The target is the Carrier domain-containing protein from Paenibacillaceae.

Target sequence: MTEIRKQIGSILSEVLNTPIPPHGNPKREELPNWDSLKHMELILRLEEQFDVRFSIREVAGIQSLDDIARIIEVKS

Starting antibody Fv, with each chain numbered sequentially from its first residue: VH: EVQLLESGGGLVQPGGSLRLSCAASGFTFRTVNMMWVRQAPGKGLEWVSGIYGGLGATVYADSVKGRFTISRDNSKNTLYLQMNSLRAEDTAVYYCAYRNRNTPSGSFETIWGQGTMVTVSS VL: DIQMTQSPSTLSASVGDRVTITCRASQSISSQLAWYQQKPGKAPKLLIYKASNLQSGVPSRFSGSGSGTEFTLTISSLQPDDFATYYCQQYFDDGTFGQGTKVEIK

Predicted starting complex, target first:
């Protein structure tokens, strides 16, 4: 699922205004600019891009690019 | 070929414990989301628990929360369900299953095991 | 838990009939709904995922529709092989099932 991860990385990079390595697993704890406002912007962008809806548990539980990819791969 | 084989079922008294195993082969186990689903004799399907691939976040049905624990051992390609404080209402065939988008066609997939019977009776 | 309510619980139909089964969710599940077919003594078989996507190898007479809270499975022309019990399952958050619909040919 490299294509999905590339798209997630691109969106995360845009939301954070920060380069995201294409093969990494960026974590929220490693990126101080990934605050609550950016998190909700990210969620909305992902919902739009992939035509999915995240549950409250999922929104709260996302802490890395891998977490996002696992949800998107099942829901999209 | 993909295979899921459940084991560990049997007869147990109320209040007892059992550990179910699901041996997996034919796919990359560590990356897929797994679940346990049960079916009481003559009844419908009931989702019991799920575990995500990767970090292994878990989720449980309200009816089993606090009594059942789902886990996986990626080195053994095995999914587990530890069932404690068993009740008569837990009597069912227990299936393991996985969801995967990672097929050659790129389509969503759910694969089921054959099931293992758990009977909770005094 | 998200509750899934299927209707009807049982239906009787003749070969060639159009059959419709509905499933309602207690909260929005977007399109995160699967349909399964189960025959006695067998594990369930996936028919439809993401509400409307036909699984590979499933006959085109099966179709699904809906989003949000209301979903339908349709068999456009019932065949003898379609005599089975059908379940919806949401995978929006947890993975709860509807109670099932038994389709009897007659």
């Amino acid at each position: 699922m490299t294509e999905i991860r590339k798209q997630i990385g691109s969106i995360l990079s845009e939301v954070l205004n920060t380069p995201i390595p294409p093969h990494g697993n960026p974590k929220r704890e490693e990126l101080p600019n990934w605050d609550s406002l950016k998190h909700m912007e990210l969620i909305l962008r992902l919902e739009e891009q992939f035509d999915v809806r995240f549950s409250i548990r999922e929104v709260a539980g996302i802490q890395s690019l891998d977490d996002i990819a696992r949800i998107i791969e099942v829901k999209s | 070929e993909v295979q899921l084989l459940e084991s560990g079922g049997g007869l147990v008294q109320p209040g007892g414990s059992l550990r179910l195993s699901c041996a997996a082969s034919g796919f990359t186990f560590r990356t897929v989301n797994m679940m346990w689903v049960r079916q009481a004799p003559g009844k419908g399907l009931e989702w019991v628990s799920g575990i995500y691939g990767g970090l292994g976040a878990t989720v449980y049905a309200d009816s089993v929360k606090g009594r059942f624990t789902i886990s996986r051992d990626n080195s053994k390609n095995t999914l587990y369900l530890q069932m404690n404080s068993l009740r008569a209402e837990d009597t069912a065939v227990y299936y393991c299953a996985y969801r995967n988008r990672n097929t050659p066609s790129g389509s969503f997939e759910t694969i089921w095991g054959q099931g293992t019977m758990v009977t909770v009776s005094s | 838990d998200i509750q899934m309510t299927q209707s009807p619980s049982t239906l009787s139909a003749s070969v060639g009939d159009r059959v419709t089964i509905t499933c309602r969710a207690s909260q929005s599940i977007s399109s995160q709904l699967a349909w399964y077919q189960q025959k006695p003594g067998k594990a369930p078989k996936l028919l439809i995922y993401k509400a409307s996507n036909l699984q590979s190898g499933v006959p085109s007479r099966f179709s699904g529709s809906g989003s949000g809270t209301e979903f339908t499975l349709t068999i456009s022309s019932l065949q003898p092989d379609d005599f089975a019990t059908y379940y919806c399952q949401q995978y929006f958050d947890d993975g709860t099932f509807g109670q099932g619909t038994k389709v009897e040919i007659k």

Every structure and binding change described here is computed, not measured: a structure prediction model judges how well each variant's interface holds together.

## Candidate 1: heavy-chain V59->D and N102->D, light-chain F92->W

With these three substitutions, the candidate is predicted to bind worse than the parent, the starting design. In the parent, heavy-chain V59 (CDR-H2) rests against the target's R57, while N102 (CDR-H3) has no steady contact. Light-chain F92 (CDR-L3) lies against the target's R53, F54 and S55, and its backbone hydrogen-bonds to K75. The model places none of the new side chains reliably. An acid near R57 looks attractive on charge alone, so the contacts leave the loss unexplained. The parent stays.

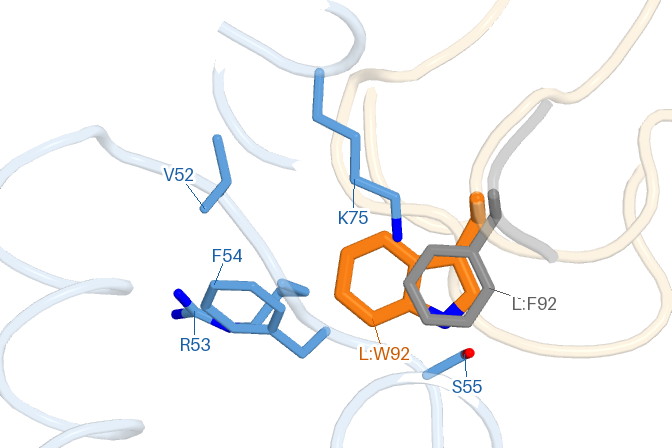
Light-chain F92->W laid onto the earlier design's pose, with the old side chain in gray, the new one in orange and the target's V52, R53, F54, S55 and K75 in blue. In every panel, a dashed line is a polar contact in that particular model; the description keeps to bonds found in a majority of the models.

## Candidate 2: light-chain Y49->Q

This single substitution is predicted to be harmful. Y49 is a framework residue beside CDR-L2, with no steady contact to the target in the parent. Glutamine swaps an aromatic ring for a smaller polar chain, and the model finds no dependable position for it. With no contact lost at this position, the interface offers no direct explanation. Y49 is kept.

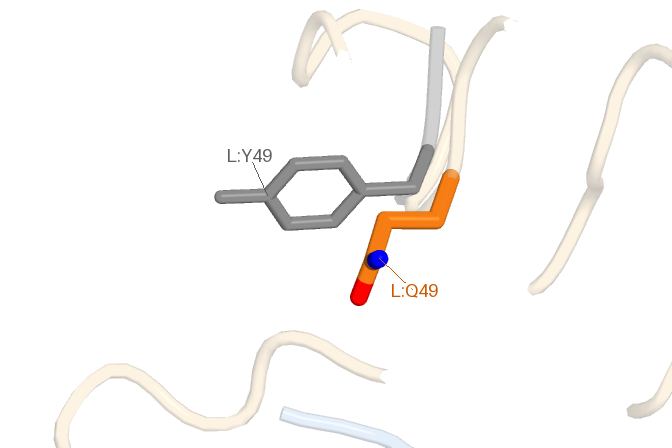
Light-chain Y49->Q, with no target residue close enough to be drawn.

## Candidate 3: heavy-chain G54->A, light-chain Y91->W

The pair is a poorer predicted binder than the parent. Heavy-chain G54 (CDR-H2) only grazes the target's R70, whereas light-chain Y91 (CDR-L3) sits against V74. Neither replacement gets a trustworthy placement. Both add bulk, which may be hard to fit, but the two changes arrive together and the blame can't be divided. Neither is carried forward.

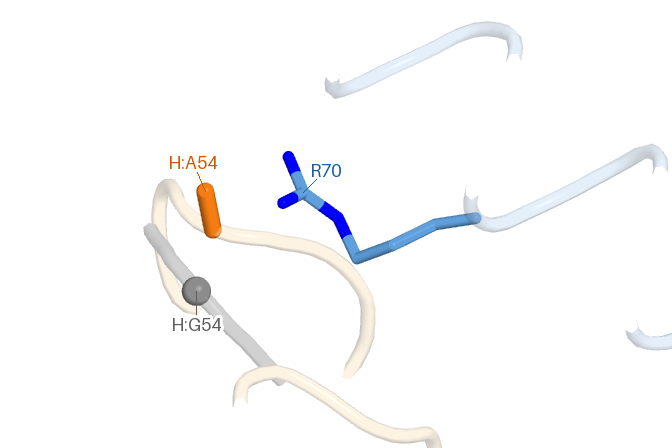
Heavy-chain G54->A laid onto the earlier design's pose, with the target's R70.

## Candidate 4: heavy-chain G53->L, light-chain S30->Y and D93->G

This trio brings a predicted loss. In the parent, the backbone of heavy-chain G53 (CDR-H2) hydrogen-bonds to the target's R70, and light-chain S30 (CDR-L1) touches R53. Light-chain D93 (CDR-L3) does more: it hydrogen-bonds to S55 and forms a salt bridge with R57. Glycine has no side chain to supply that negative charge, a plausible contributor to the loss. The parent is unchanged.

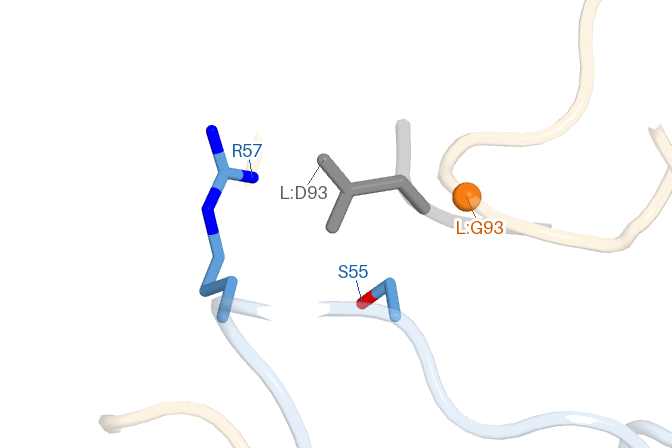
Light-chain D93->G, with the target's S55 and R57.

## Candidate 5: heavy-chain R101->Y

On its own, this substitution is predicted to be harmful. R101, in CDR-H3, lies along the target's E73 and hydrogen-bonds to S76 in the parent. Tyrosine can still form hydrogen bonds, but it lacks arginine's positive charge, which probably matters beside an acid such as E73. The model offers no firm pose for the tyrosine. Because nothing else changes, the predicted loss belongs to this substitution, and R101 remains.

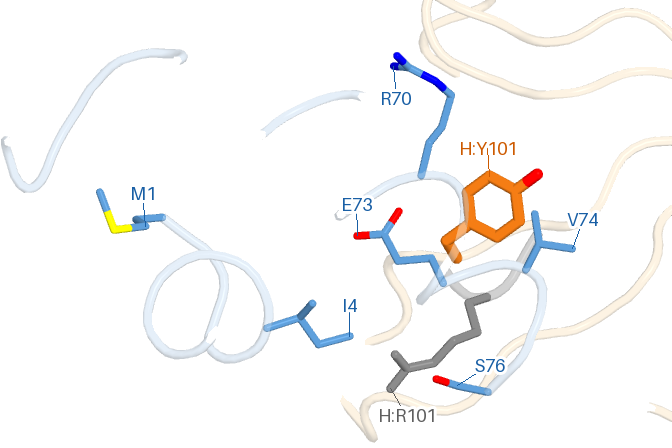
Heavy-chain R101->Y, with the target's M1, I4, R70, E73, V74 and S76.

## Candidate 6: heavy-chain N33->Y, Y52->L and R101->N

Together these three substitutions are predicted to weaken binding. N33 (CDR-H1) lightly contacts the target's R70 and V74, and Y52 (CDR-H2) lightly contacts E58 and R70. R101 again supplies the fuller contacts, with E73 and S76. Asparagine is polar but shorter and uncharged, so it likely replaces arginine poorly there. How much each change contributes is unknown, and all three are dropped.

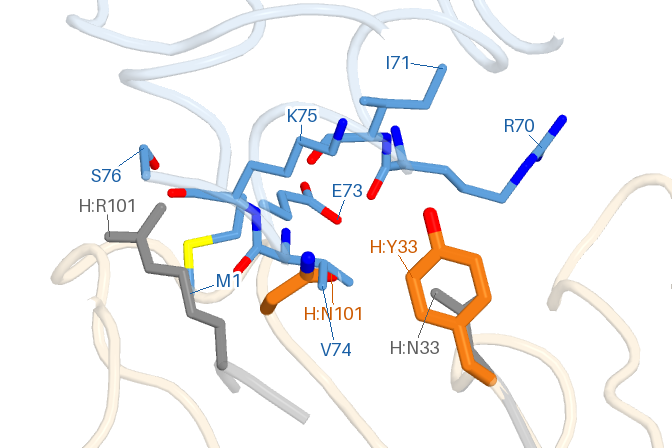
Heavy-chain R101->N and N33->Y laid onto the earlier design's pose, with the target's M1, R70, I71, E73, V74, K75 and S76.

## Candidate 7: light-chain Q32->W and F92->V

This pair, too, is predicted to bind worse. The side chain of Q32 (CDR-L1) hydrogen-bonds to the backbone of the target's K75, while F92 covers R53, F54 and S55. Tryptophan is much bulkier than glutamine, and valine is smaller than phenylalanine and not aromatic. Either mismatch could contribute, but the candidate can't separate them. The starting design remains the parent.

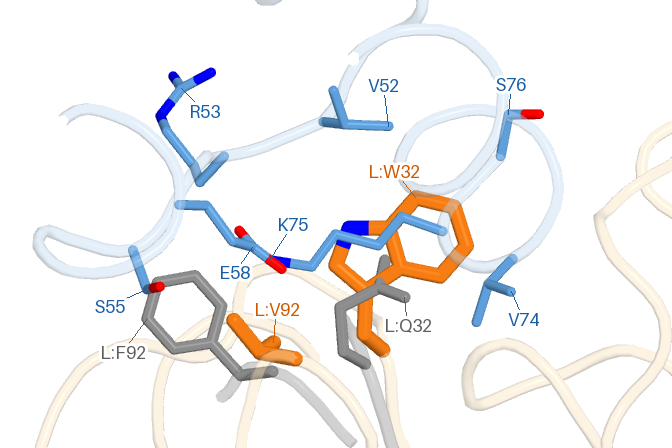
Light-chain F92->V and Q32->W laid onto the earlier design's pose, with the target's V52, R53, S55, E58, V74, K75 and S76.

## Candidate 8: heavy-chain F108->H

This lone substitution is predicted to be helpful. In the parent, F108 (CDR-H3) makes only slight contact with the target's V74. The histidine side chain instead hydrogen-bonds to the backbone of S76. A polar ring that can form this bond probably suits the spot better than a purely hydrophobic one. H108 is carried forward, and the design containing it becomes the parent.

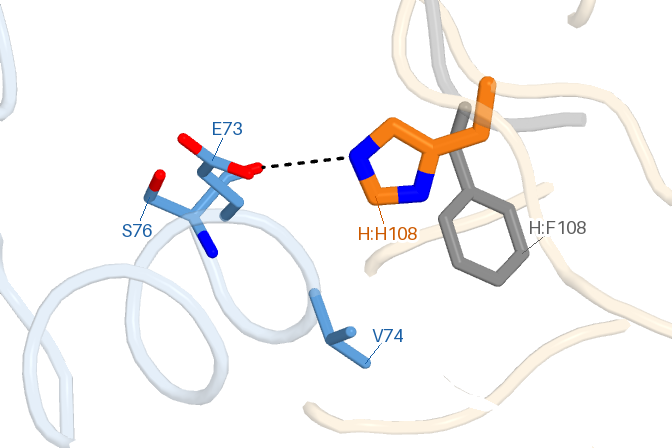
Heavy-chain F108->H, with the target's E73, V74 and S76.

## Candidate 9: heavy-chain R101->L, light-chain Y91->F

The predicted loss is large. In the new parent, heavy-chain R101 reaches the target's I4 and E73 and hydrogen-bonds to S76, including its backbone. Leucine can offer neither the charge nor the hydrogen bonds, a likely reason for at least part of the damage. Light-chain Y91, which rests against V74, loses only its hydroxyl in becoming phenylalanine, but its share can't be isolated. Both originals stay.

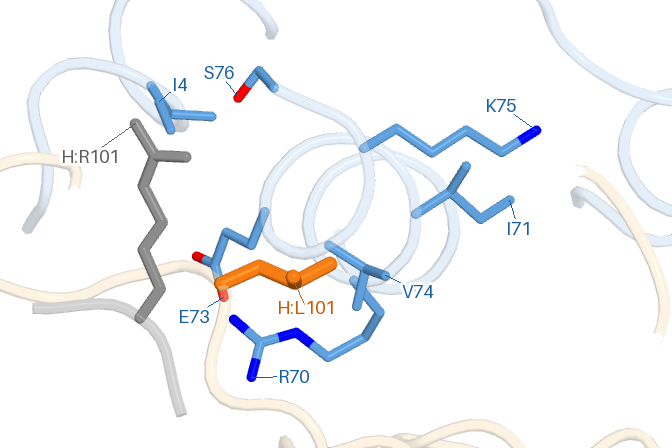
Heavy-chain R101->L laid onto the earlier design's pose, with the target's I4, R70, I71, E73, V74, K75 and S76.

## Candidate 10: light-chain Q32->N and F92->Y

These two substitutions look conservative, yet the candidate is predicted to bind much worse. Asparagine keeps glutamine's chemistry on a shorter chain, and tyrosine keeps phenylalanine's ring while adding a hydroxyl. The parent's Q32 bonds to the backbone of the target's K75, and F92 spans R53 to S55. Neither new side chain is placed with confidence. The contacts don't show why such modest changes cost so much, and neither is kept.

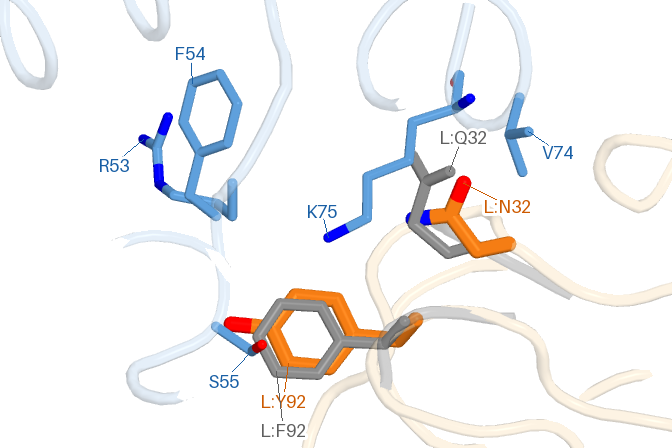
Light-chain F92->Y and Q32->N, with the target's R53, F54, S55, V74 and K75.

## Candidate 11: heavy-chain Y52->F and R101->K

Here again the candidate is a far poorer predicted binder. The parent's Y52 hydrogen-bonds to the target's E58 and lies against I71. Phenylalanine has no hydroxyl, so it can't replace that side-chain bond. Lysine preserves R101's positive charge near E73, suggesting that charge alone may not satisfy this position, though the paired change leaves that open. The parent keeps Y52 and R101.

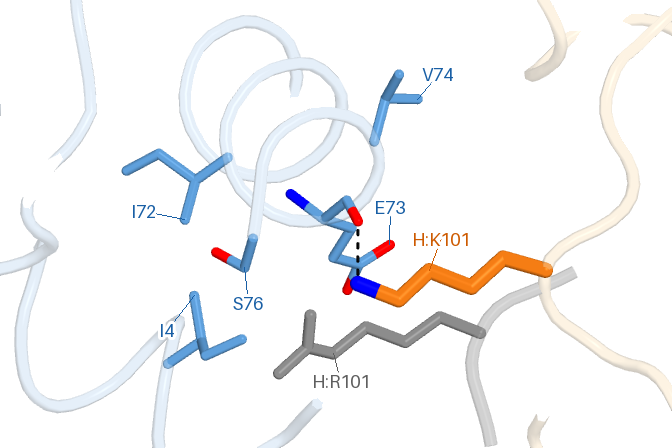
Heavy-chain R101->K, with the target's I4, I72, E73, V74 and S76.

## Candidate 12: heavy-chain R30->S, light-chain S30->A and Q32->S

As a set, these substitutions are predicted to be helpful. Heavy-chain residue 30 (CDR-H1) has no steady contact before or after. Light-chain A30 still touches the target's R53, but S32 gives up Q32's hydrogen bond and merely brushes K75. Elsewhere, heavy-chain H108 now also lies against V74. The contacts don't clearly account for the gain, and no single change earns the credit. All three are carried forward in the new parent.

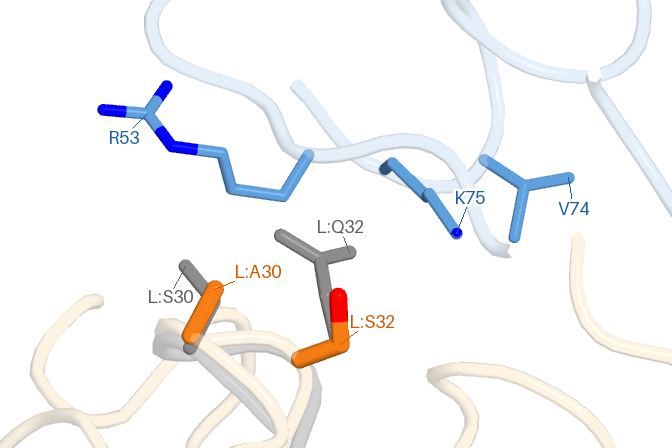
Light-chain Q32->S and S30->A, with the target's R53, V74 and K75.

## Candidate 13: light-chain S32->A, Y91->H and D93->G

This combination is predicted to be strongly harmful. S32 has little contact to lose, and Y91 sits against the target's V74. D93 holds the most specific contacts, a hydrogen bond to S55 and a salt bridge with R57. Removing its charged side chain is a reasonable partial explanation, but the other two changes cloud the picture. The parent remains as it was.

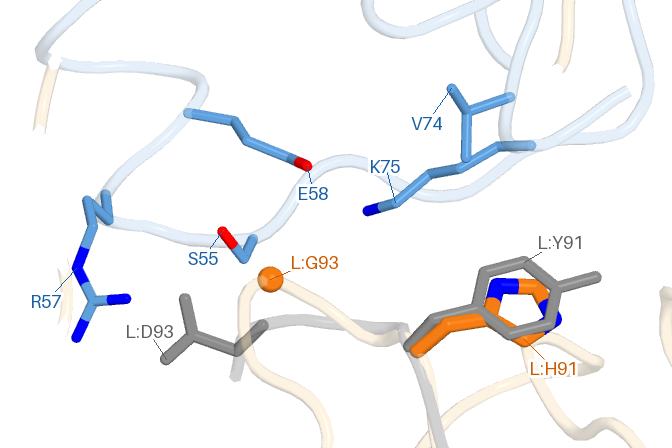
Light-chain D93->G and Y91->H laid onto the earlier design's pose, with the target's S55, R57, E58, V74 and K75.

## Candidate 14: heavy-chain Y52->M and R99->L, light-chain K50->R

A large predicted loss follows from this trio. Heavy-chain Y52 and R99 (CDR-H3) make only light contact, with the target's E58 and V74 respectively. Light-chain K50 (CDR-L2) is busier, pairing with D51 through a salt bridge and a hydrogen bond to its backbone while touching S76. Arginine retains the positive charge, so charge can't explain any loss at K50. None of the three is adopted.

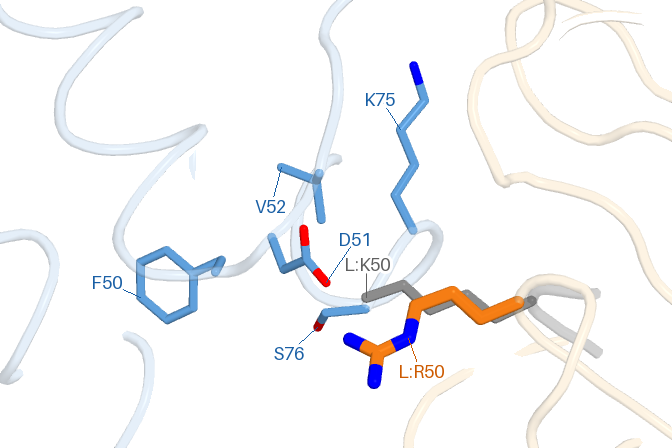
Light-chain K50->R, with the target's F50, D51, V52, K75 and S76.

## Candidate 15: heavy-chain T31->M, light-chain D93->T

The pair is predicted to bind much worse than the parent. Heavy-chain T31 (CDR-H1) lightly meets the target's R70, while light-chain D93 bonds to S55 and R57. Threonine remains polar but has no negative charge to pair with R57, which probably hurts. T31->M may contribute as well. Both substitutions are set aside.

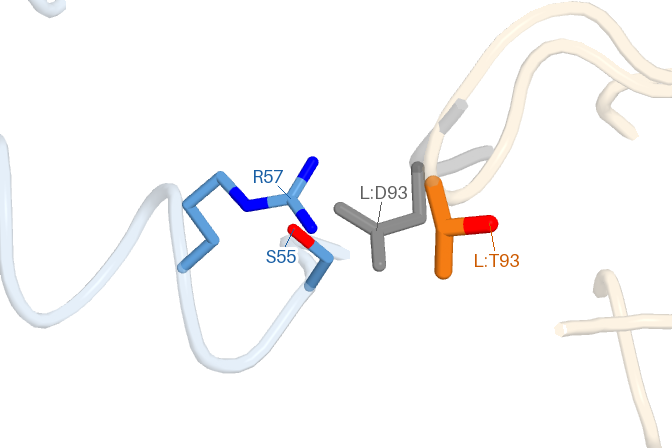
Light-chain D93->T laid onto the earlier design's pose, with the target's S55 and R57.

## Candidate 16: heavy-chain N33->Q and G53->Y, light-chain S32->Q

These substitutions also produce a large predicted loss. Heavy-chain N33 lies against the target's R70, and the backbone of G53 hydrogen-bonds to the same residue. Tyrosine's bulk may crowd a site where glycine has no side chain at all. Light-chain S32->Q restores the starting residue, but its effect is hidden among the others. The parent is retained.

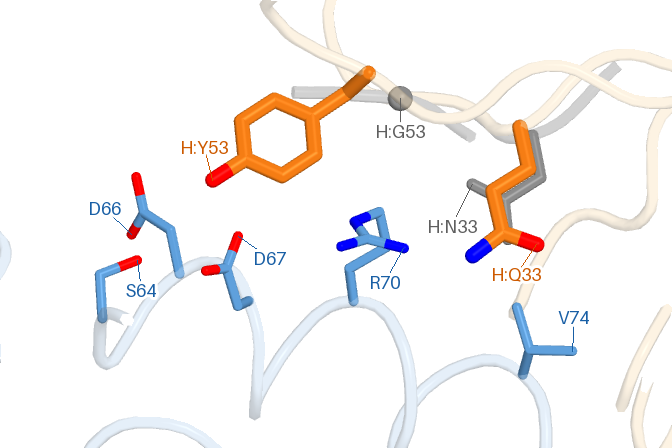
Heavy-chain G53->Y and N33->Q laid onto the earlier design's pose, with the target's S64, D66, D67, R70 and V74.

## Candidate 17: heavy-chain L55->F, light-chain Y49->Q

This pair is predicted to bind far better than the parent. Heavy-chain L55 (CDR-H2) touches the target's D67; F55 also reaches G61 and I71, plausibly because its ring is larger. Light-chain Q49 now hydrogen-bonds to the backbone of S76. Heavy-chain A57 gains contact with R57, while H108 and light-chain K50 form hydrogen bonds to the backbones of E73 and F50. The G53 backbone bond to R70 disappears.

Y49->Q was predicted to be harmful alone in the starting design, so its effect may depend on its surroundings. The gain belongs to the pair, and both changes are carried forward.

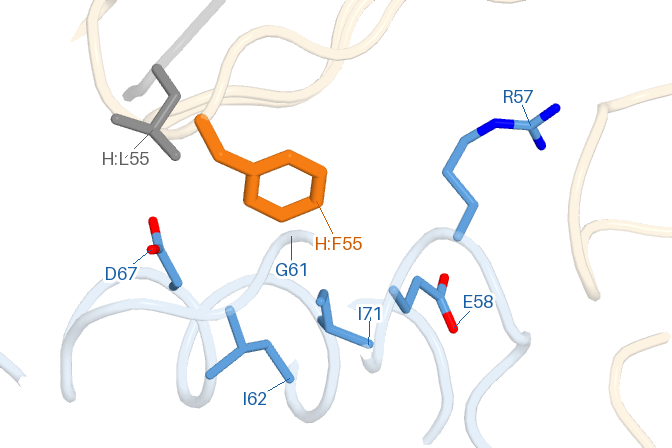
Heavy-chain L55->F, with the target's R57, E58, G61, I62, D67 and I71.

## The final design

The last candidate is the overall best, predicted to bind far better than the starting design, though the model is only moderately confident in its interface. It carries heavy-chain R30->S, L55->F and F108->H, and light-chain S30->A, Q32->S and Y49->Q.

Final sequence: VH: EVQLLESGGGLVQPGGSLRLSCAASGFTFSTVNMMWVRQAPGKGLEWVSGIYGGFGATVYADSVKGRFTISRDNSKNTLYLQMNSLRAEDTAVYYCAYRNRNTPSGSHETIWGQGTMVTVSS VL: DIQMTQSPSTLSASVGDRVTITCRASQSIASSLAWYQQKPGKAPKLLIQKASNLQSGVPSRFSGSGSGTEFTLTISSLQPDDFATYYCQQYFDDGTFGQGTKVEIK

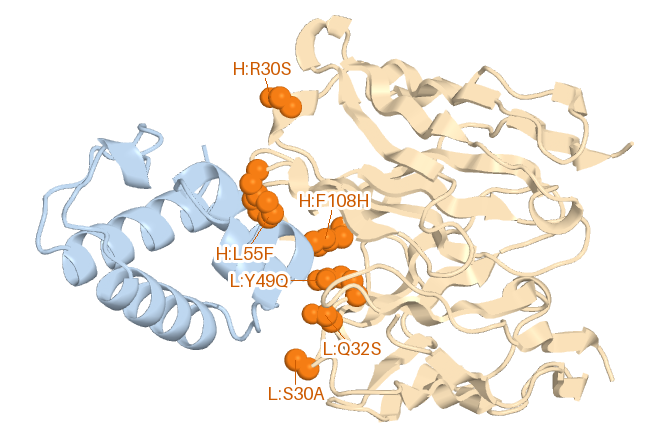
The whole final complex, with the target in pale blue, the binder in pale orange and the side chains that differ from the start as orange spheres.

## What this target wants from a binder

The predictions favor a binder that matches the target's charges and exposed backbone while covering its hydrophobic patches. At heavy-chain 101, they favor arginine beside E73 and S76. Tyrosine is predicted to be harmful there by itself; asparagine, leucine and lysine appear only in losing combinations. At light-chain 93, aspartate suits R57 and S55, and every combination that removes its charge is predicted to lose.

Heavy-chain 108 favors histidine, the clearest single gain, which hydrogen-bonds to the target's backbone near its C-terminal end. Heavy-chain 55 appears to favor a large aromatic against G61, D67 and I71, although that evidence comes paired with light-chain Y49->Q. Glutamine at light-chain 49 is best treated as dependent on context.

Light-chain F92 and Y91, and heavy-chain Y52, are best left alone: every combination altering them is predicted to lose, even with similar residues. The same caution applies to light-chain K50 and to the glycines at heavy-chain 53 and 54, where added bulk never appears in a winning candidate. At light-chain 30 and 32, small side chains are compatible with the best prediction, but their separate effects are unknown.

The main things to avoid are losing charge at heavy-chain 101 or light-chain 93, and assuming that a conservative substitution is safe.